The target is a SMODS-associated and fused to various effectors domain-containing protein from an unclassified Caudoviricetes virus, and the sequence used may be a single domain. Its binding site spans helices, a strand and neighbouring loops, and the binder is an antibody Fv.

Target sequence: MTQTPPTVYVVQENPRINYTPAEKFGIVKFLTADEYSPSQHSIRNKRILEDVIRGLANFDPDRDYIVLSGNPIVMSFAFSLVLQRKGYLKALWYQSMDRDYVEVSFNPRTVLDLAD

Starting design: VH: EVKLHQSGAELVNPGASVKISCKAPGYSLTVFLMEWVKQRPGHGLEWIGEIIHGWDYRNYNEKFKDKATFTADTSSNTAYMQLSSLTSDDSAVYYCAKLDLLYWGQGTTVTVSS VL: DIELTQSPSSMYASLGERVTITCKASQDVKYSVNWFQQKPGKSPKTLIYHARYLADGVPSRFSGSGSGQDYSLIISSLEFEDMGIYYCLQGFYRPATFGGGTKLELK

Structure prediction before any mutation:
């Protein structure tokens, strides 16, 4: 295989959200469906973070996307992993008025170098 | 193009250990996931576990946690699985695989003599 | 562990026939189902990944469908080279688990 198709990572699935509009960007892949507990470290929280580590192992910042969805702590963890390894990423940001996703390039080194 | 190349067949004595290699040129074992699978005739396939070497992440199927050990050598881009305390139940074909079990190595047959 | 129940365990089919193989998971596996073919003495060859995506180099007569707990592999028009054993697997939950296989033989 000379190229892998794009993957759209939904780090934490929210079963109330329709992710179909994101499918035009690639294969929608969920990493975890469980809710992160805010109060204490737990075996569930550890497993959720391990799911994120494993699930983003194959992330390619030039090909793949992360959907801005779910618990802010889990999302922040996911961003930190990718930025630590690659330095930039592309995110999908849901626009409720359009019921659709827009792409946002996130590169701390080139602030405001966004295409739209 | 990413290809997985495994070491050759092994014939080993009961109680011994064996180390299977999986070479993954162009697939960085520092950051990428490698998985291992066992296949026995009549017993189907069993997932042994996975490794991301550079993150010190290893996850073993509970059934294999005392049997298998994953290591890697990033300088040679080679993943290893060591099987210890071999018995006849360990006679099988073993695969390495990548990209969430999308691409598989050619397999390594381990035969434990009776 | 997630149990995958694959049906049928074996079948006979004629050339040109439409073949459907099913895989039922004990829980929702979030489309994380692959289908692979294995011929005697050979390593697995992935046909479908993430429930419905065709792997590179696989003929378009193969397709996949399903969601939640219920997934299917479809061969639209059986060819001679399609004989072999077909497996499903799920990779959402750990350990990853496999179906029992479907042996496909020419009628």
């Amino acid at each position: 295989m000379t190229q892998t198709p794009p993957t759209v990572y939904v780090v934490q699935e929210n079963p109330r959200i329709n992710y179909t509009p994101a499918e035009k960007f690639g294969i929608v892949k969920f990493l975890t469906a469980d809710e992160y507990s805010p109060s204490q470290h737990s075996i569930r929280n550890k497993r959720i973070l391990e799911d994120v580590i494993r699930g983003l192992a194959n992330f390619d910042p030039d090909r793949d996307y992360i959907v801005l969805s779910g618990n802010p702590i889990v999302m922040s963890f996911a961003f930190s992993l990718v930025l630590q390894r690659k330095g930039y990423l592309k995110a999908l940001w849901y626009q409720s008025m359009d019921r659709d996703y827009v792409e946002v390039s996130f590169n701390p080194r080139t602030v405001l170098d966004l295409a739209d | 193009e990413v290809k997985l190349h495994q070491s050759g067949a092994e014939l080993v004595n009961p109680g011994a250990s064996v180390k299977i290699s999986c070479k993954a040129p162009g697939y960085s074992l520092t950051v990428f996931l490698m998985e291992w699978v066992k296949q026995r005739p009549g017993h189907g396939l069993e997932w042994i576990g996975e490794i991301i070497h550079g993150w010190d992440y290893r996850n073993y199927n509970e059934k294999f946690k005392d049997k298998a050990t994953f290591t890697a050598d990033t300088s040679s881009n080679t993943a290893y699985m060591q099987l210890s305390s071999l018995t006849s139940d360990d006679s099988a074909v073993y695969y390495c695989a990548k990209l969430d079990l999308l691409y598989w190595g050619q397999g390594t047959t381990v035969t434990v003599s009776s | 562990d997630i149990e995958l129940t694959q049906s049928p365990s074996s079948m006979y089919a004629s050339l040109g026939e439409r073949v459907t193989i099913t895989c039922k998971a004990s829980q929702d596996v979030k489309y994380s189902v692959n289908w692979f073919q294995q011929k005697p003495g050979k390593s697995p060859k992935t046909l479908i990944y993430h429930a419905r995506y065709l792997a590179d180099g696989v003929p378009s007569r193969f397709s996949g469908s399903g969601s939640g707990q219920d997934y299917s592999l479809i061969i639209s028009s059986l060819e001679f080279e399609d004989m072999g054993i077909y497996y499903c697997l799920q990779g959402f939950y750990r350990p990853a688990t496999f179906g029992g296989g479907t042996k496909l033989e020419l009628k």

Antibody residues are labelled heavy or light and numbered sequentially along each chain. All structures and binding outcomes here come from computation, not from experiment.

## Round 1

The edits are heavy Glu50 to Asp, heavy Trp55 to Asp, light Phe92 to Ile and light Arg94 to Glu. Heavy Glu50 forms a salt bridge with target Arg54, which light Arg94 also touches despite their like charges. The tryptophan covers target Ile53, Leu81 and Arg85, and the phenylalanine meets target Phe30, Leu31 and Thr32.

Computed binding goes down sharply, and the starting design remains the current lead. No reliable pose emerges; placing a carboxylate on a largely hydrophobic patch is one plausible cause.

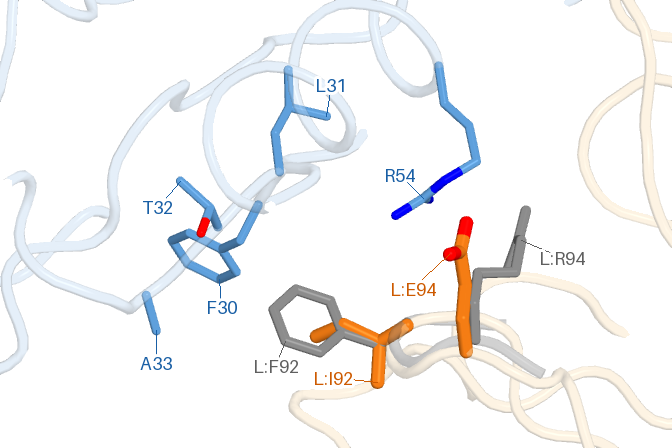
Light Phe92 to Ile and Arg94 to Glu are overlaid on the earlier pose near target Phe30 and Arg54, with old side chains gray, new ones orange and target residues blue. The close-ups each come from a single predicted structure, whose polar contacts are dashed; the discussion ignores those that don't recur across predictions.

## Round 2

Heavy Phe32 to Pro accompanies light Tyr31 to Phe, light Arg52 to Gln and light Tyr53 to His. The heavy residue touches target Ala57 and Asn58, while the light residues meet target Phe30, Glu23 and Ile27, respectively.

Computed binding holds about level, and the edits are not kept. The salt bridge to target Glu23 disappears, but histidine still meets target Ile27. New contacts from heavy Trp55 to target Ala57 and light Tyr49 to target Pro5 may offset the losses.

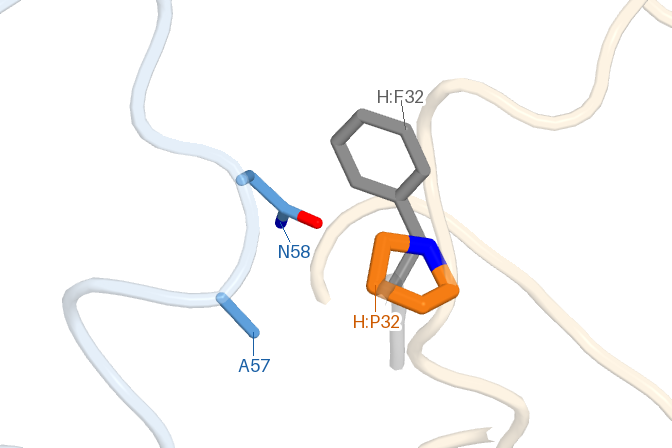
Heavy Phe32 to Pro is shown with target Ala57 and Asn58.

## Round 3

This round combines heavy Tyr27 to Ile with light Tyr49 to Phe, light Tyr53 to Val and light Phe92 to Tyr. The heavy tyrosine hydrogen-bonds to target Asn58, both light tyrosines rest on target Ile27, and the phenylalanine lies along target Phe30 through Thr32.

The set is dropped as computed binding goes far down. Without a dependable pose the cause is uncertain, though valine may cover target Ile27 less well than a ring.

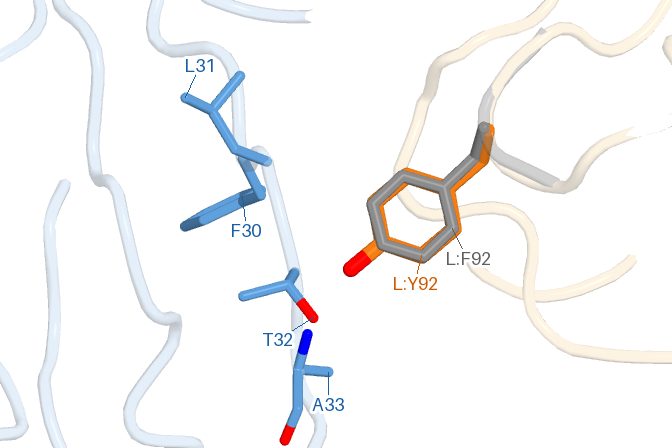
Light Phe92 to Tyr is overlaid on the earlier pose beside target Phe30 through Ala33.

## Round 4

Heavy Tyr57 to Phe is paired with light Ser32 to Glu. The tyrosine touches target Glu50, and the serine has no steady partner.

Computed binding goes up, making this the current lead. Phenylalanine reaches target Ile53 and Arg54 as well as Glu50, and glutamate settles against target Lys29. The heavy Gly54 backbone gains a hydrogen bond to target Arg85, and heavy Trp55 reaches target Ala57. Better helix packing and charge complementarity may both contribute.

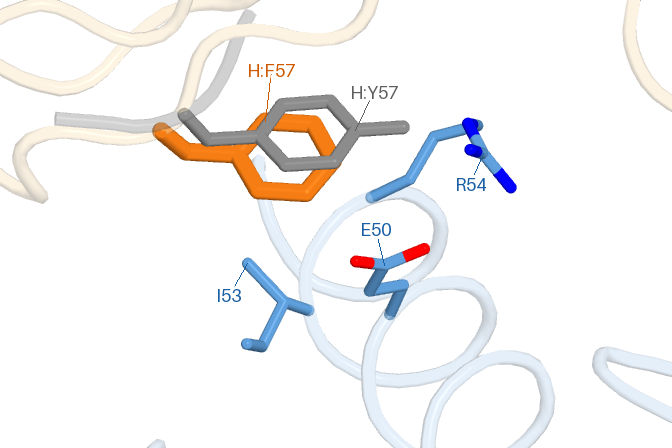
Heavy Tyr57 to Phe is shown with target Glu50, Ile53 and Arg54.

## Round 5

The single edit, heavy Ile52 to Val, shortens a side chain lying against target Ile53 and Ala57.

Computed binding goes up, and the edit is carried forward. Valine keeps both contacts, heavy Trp55 now reaches target Leu56, and light His50 loses contact with target Lys29. The smaller side chain may let the nearby tryptophan fit the helix more closely.

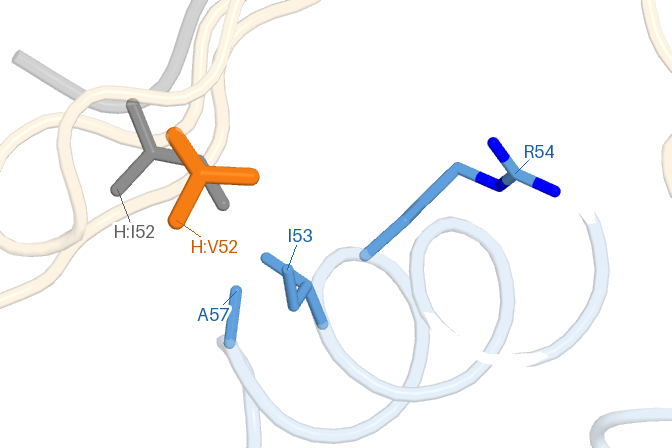
Heavy Ile52 to Val is shown with target Ile53, Arg54 and Ala57.

## Round 6

Heavy Glu50 to Tyr and light Arg94 to Asn replace partners of target Arg54. Light Tyr49 to Val and light His50 to Asp replace partners of target Ile27; the histidine also hydrogen-bonds to the backbone of target Val28.

Computed binding goes down steeply, so the current lead stands. The model cannot place this variant reliably, perhaps because both a helix salt bridge and strand contacts are disturbed.

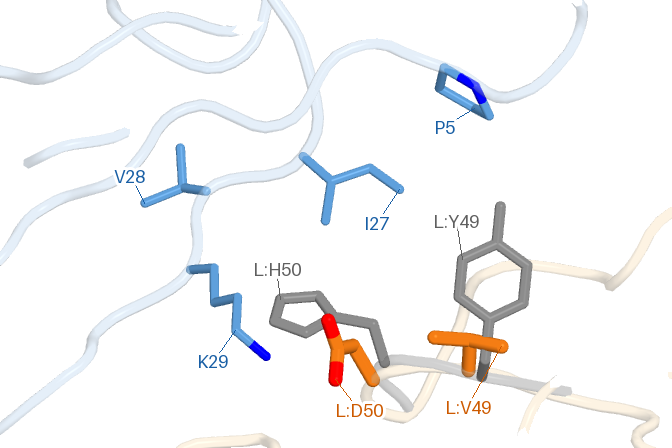
Light His50 to Asp and Tyr49 to Val are overlaid on the earlier pose near target Pro5, Ile27 and Val28.

## Round 7

Light Tyr53 to Leu exchanges a ring resting on target Ile27 for a branched aliphatic group.

Computed binding goes down by a large margin, and tyrosine stays. Leucine still touches target Ile27 and light Tyr49 gains target Pro5, so the contacts do not explain the loss. Since histidine is tolerated in round 2, a flat ring may matter more than hydrophobicity.

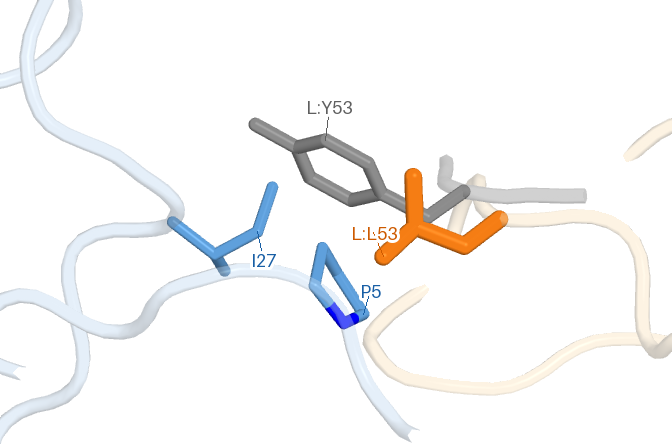
Light Tyr53 to Leu is shown with target Pro5 and Ile27.

## Round 8

The edits are heavy Val31 to Tyr and light Glu32 to Arg. In the current lead, valine touches target Ala57 and glutamate forms a salt bridge with target Lys29.

Neither is kept, as computed binding goes sharply down. No trustworthy pose remains. Arginine may repel the lysine, tyrosine may crowd the helix, or both.

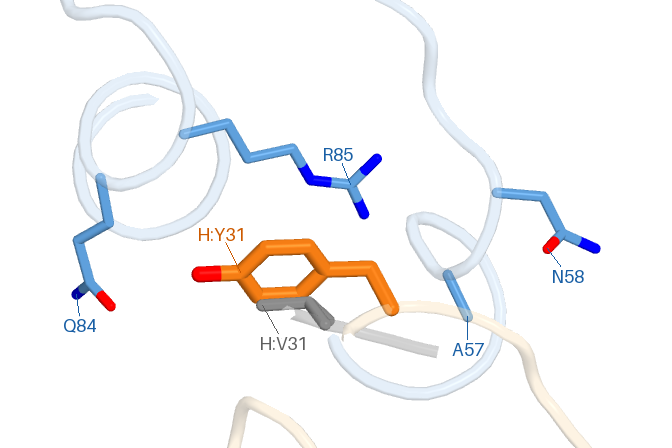
Heavy Val31 to Tyr is shown with target Ala57, Asn58, Gln84 and Arg85.

## Round 9

Heavy Phe57 to Gln comes with light Arg94 to Lys. The ring lies against target Glu50 and Ile53, and the arginine against target Arg54.

Computed binding goes far down, leaving the current lead in place. The pose is uncertain, but glutamine gives up aromatic packing, and lysine, though still positive, lacks the flat guanidinium group that can stack against another arginine.

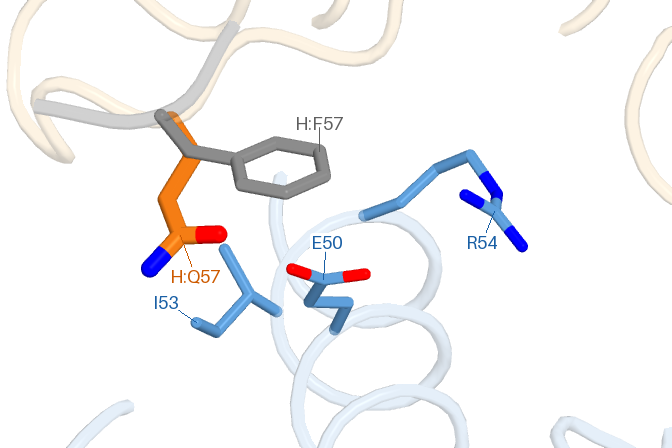
Heavy Phe57 to Gln is overlaid on the earlier pose near target Glu50, Ile53 and Arg54.

## Round 10

Heavy Leu99 to Asp alters a contact with target Asn58, while light Glu32 to Asp shortens a salt-bridge partner of target Lys29.

Computed binding is about unchanged, and neither edit is adopted. Each aspartate only grazes its partner. Light His50 regains contact with target Lys29, possibly compensating for the lost bridge.

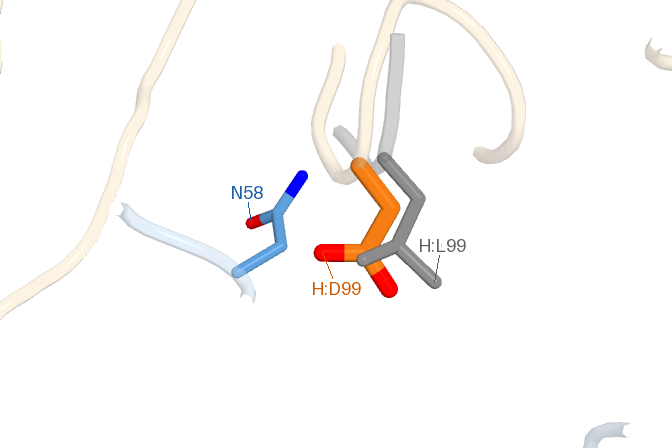
Heavy Leu99 to Asp is shown with target Asn58.

## Round 11

All edits fall in the heavy chain: Ser28 to Thr, Leu29 to Ser, His53 to Leu and Leu99 to Asn. Only heavy Leu99 has a steady partner, target Asn58.

Computed binding goes up, and all four enter the current lead. Heavy Ser29 brushes target Arg85, heavy Asn99 brushes target Asn58, and light Asp56 gains contact with target Thr2. These small changes do not clearly explain the gain, which may reflect altered loop shape.

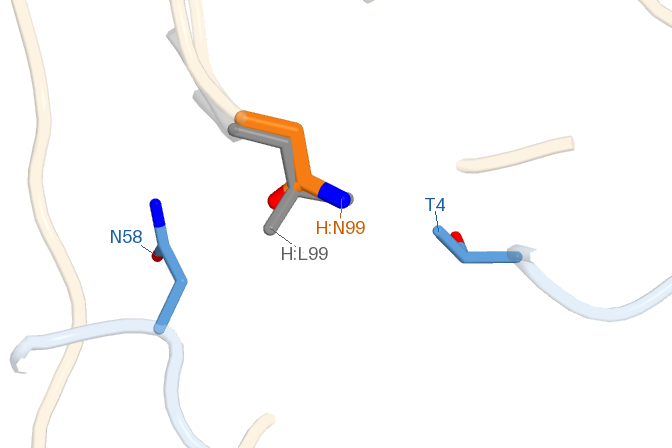
Heavy Leu99 to Asn is shown with target Thr4 and Asn58.

## Round 12

Heavy Ser29 to Arg, heavy Phe32 to Thr and heavy Val52 to Asn join light Arg94 to Ser. The old serine grazes target Arg85, and the phenylalanine grazes target Ala57 and Asn58. Valine sits on target Ala57, and the old arginine on target Arg54.

Computed binding goes down heavily, and the set is discarded. No clear pose forms; polar groups may suit the surface around target Ala57 poorly.

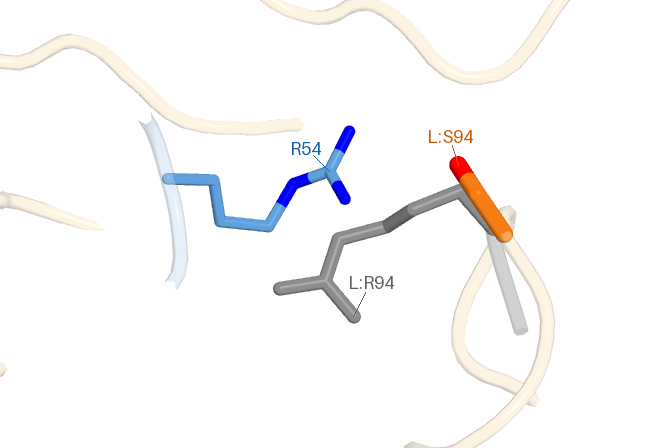
Light Arg94 to Ser is overlaid on the earlier pose beside target Arg54.

## Round 13

Heavy Asp100 to Ser and light Arg52 to Trp replace salt-bridge partners of target Lys29 and Glu23, respectively. Heavy Asn59 to Gly and light Arg94 to Gln replace a faint and a firmer contact with target Arg54.

The current lead is retained because computed binding goes far down. The variant has no reliable placement, and removing both ion pairs is a possible reason.

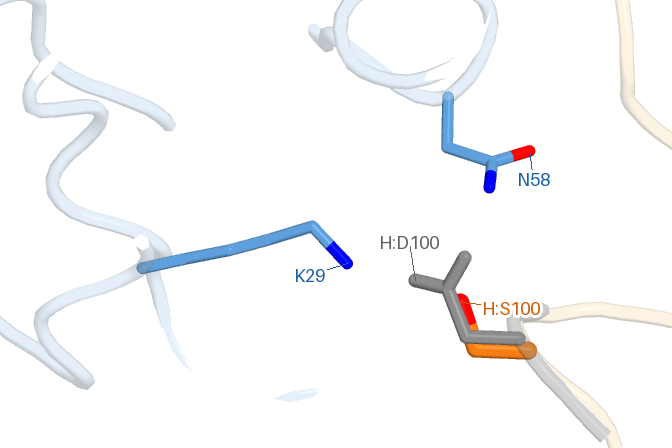
Heavy Asp100 to Ser is overlaid on the earlier pose near target Lys29 and Asn58.

## Round 14

The edits are heavy Leu33 to Asp, heavy Asn99 to Glu, light Tyr53 to His and light Phe92 to Ile. In order, the old residues meet target Arg54, Asn58 (faintly), Ile27, and Phe30 through Ala33.

Computed binding goes steeply down, and nothing carries forward. The pose is unresolved. Light Phe92 to Ile also features in round 1, hinting that its broad ring contact matters, although neither round isolates it.

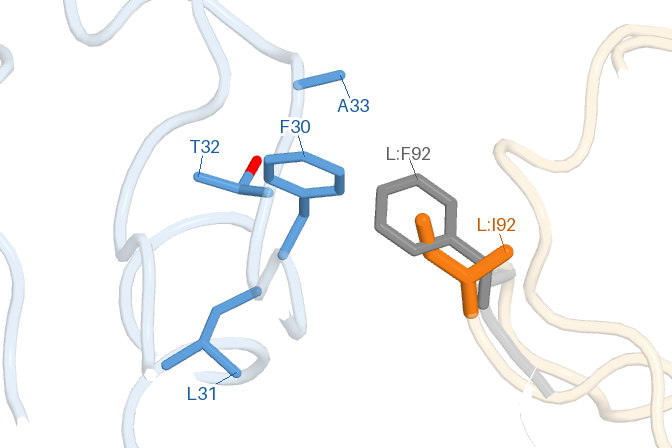
Light Phe92 to Ile is overlaid on the earlier pose beside target Phe30 through Ala33.

## Round 15

Heavy Asn59 to Ser shortens a residue that only skims target Arg54.

Computed binding stays about the same, and asparagine remains. Serine hydrogen-bonds to that arginine, but light Glu32 loses its salt bridge with target Lys29, so the changes may cancel.

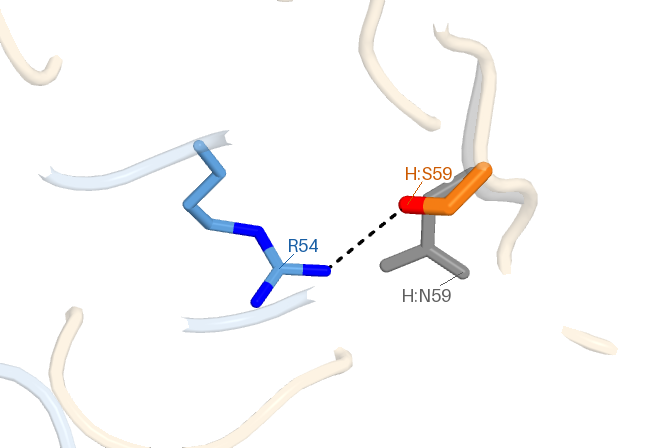
Heavy Asn59 to Ser is shown with target Arg54.

## Round 16

Light His50 to Ser replaces the ring that touches target Ile27 and hydrogen-bonds to the target Val28 backbone.

Computed binding goes down, so histidine is kept. Serine loses the hydrogen bond and scarcely reaches target Ile27, probably because it is too short. The light Glu32 salt bridge also disappears, as do contacts from heavy Val31 to target Ala57 and light Asp56 to target Thr2.

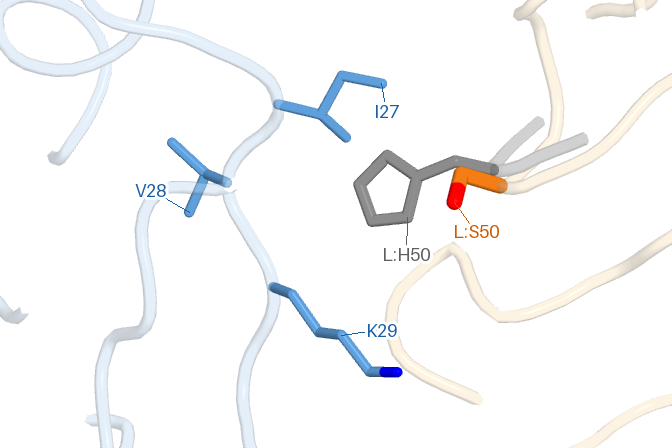
Light His50 to Ser is shown with target Ile27, Val28 and Lys29.

## Final design and target preferences

The round 11 design is the best overall, with computed binding far above the start. It carries light Ser32 to Glu and the heavy edits Ser28 to Thr, Leu29 to Ser, Ile52 to Val, His53 to Leu, Tyr57 to Phe and Leu99 to Asn.

Final design: VH: EVKLHQSGAELVNPGASVKISCKAPGYTSTVFLMEWVKQRPGHGLEWIGEIVLGWDFRNYNEKFKDKATFTADTSSNTAYMQLSSLTSDDSAVYYCAKNDLLYWGQGTTVTVSS VL: DIELTQSPSSMYASLGERVTITCKASQDVKYEVNWFQQKPGKSPKTLIYHARYLADGVPSRFSGSGSGQDYSLIISSLEFEDMGIYYCLQGFYRPATFGGGTKLELK

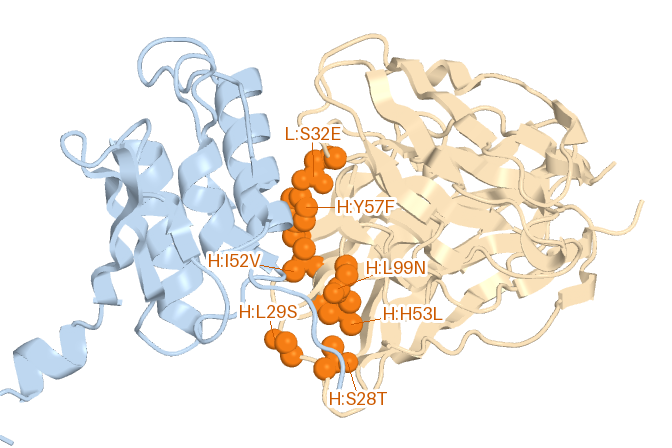
The final complex shows the target in pale blue and the binder in pale orange, with side chains that differ from the start as orange spheres.

On the target helix around Ile53 and Ala57, the predictions favor compact hydrophobic residues, heavy Val31 and Val52, beside the aromatic heavy Trp55 and Phe57. Along the target strand and following loop, they favor rings: light Tyr53, light Phe92, and light His50 with its hydrogen bond to the target backbone. Single edits support heavy Val52, light Tyr53 and light His50; the other preferences rest on combined edits.

The favored charge pattern pairs heavy Glu50 with target Arg54, heavy Asp100 and light Glu32 with target Lys29, and light Lys30 and Arg52 with target Glu13 and Glu23, though not every bridge appears essential. Heavy positions 59 and 99 accept small polar residues. The predictions argue against replacing the strand-facing rings with small or aliphatic groups, or putting polar groups on the helix's hydrophobic patch. They also give no support for relieving the apparent charge clash at light Arg94: every variant replacing it has far lower computed binding, although always alongside other edits.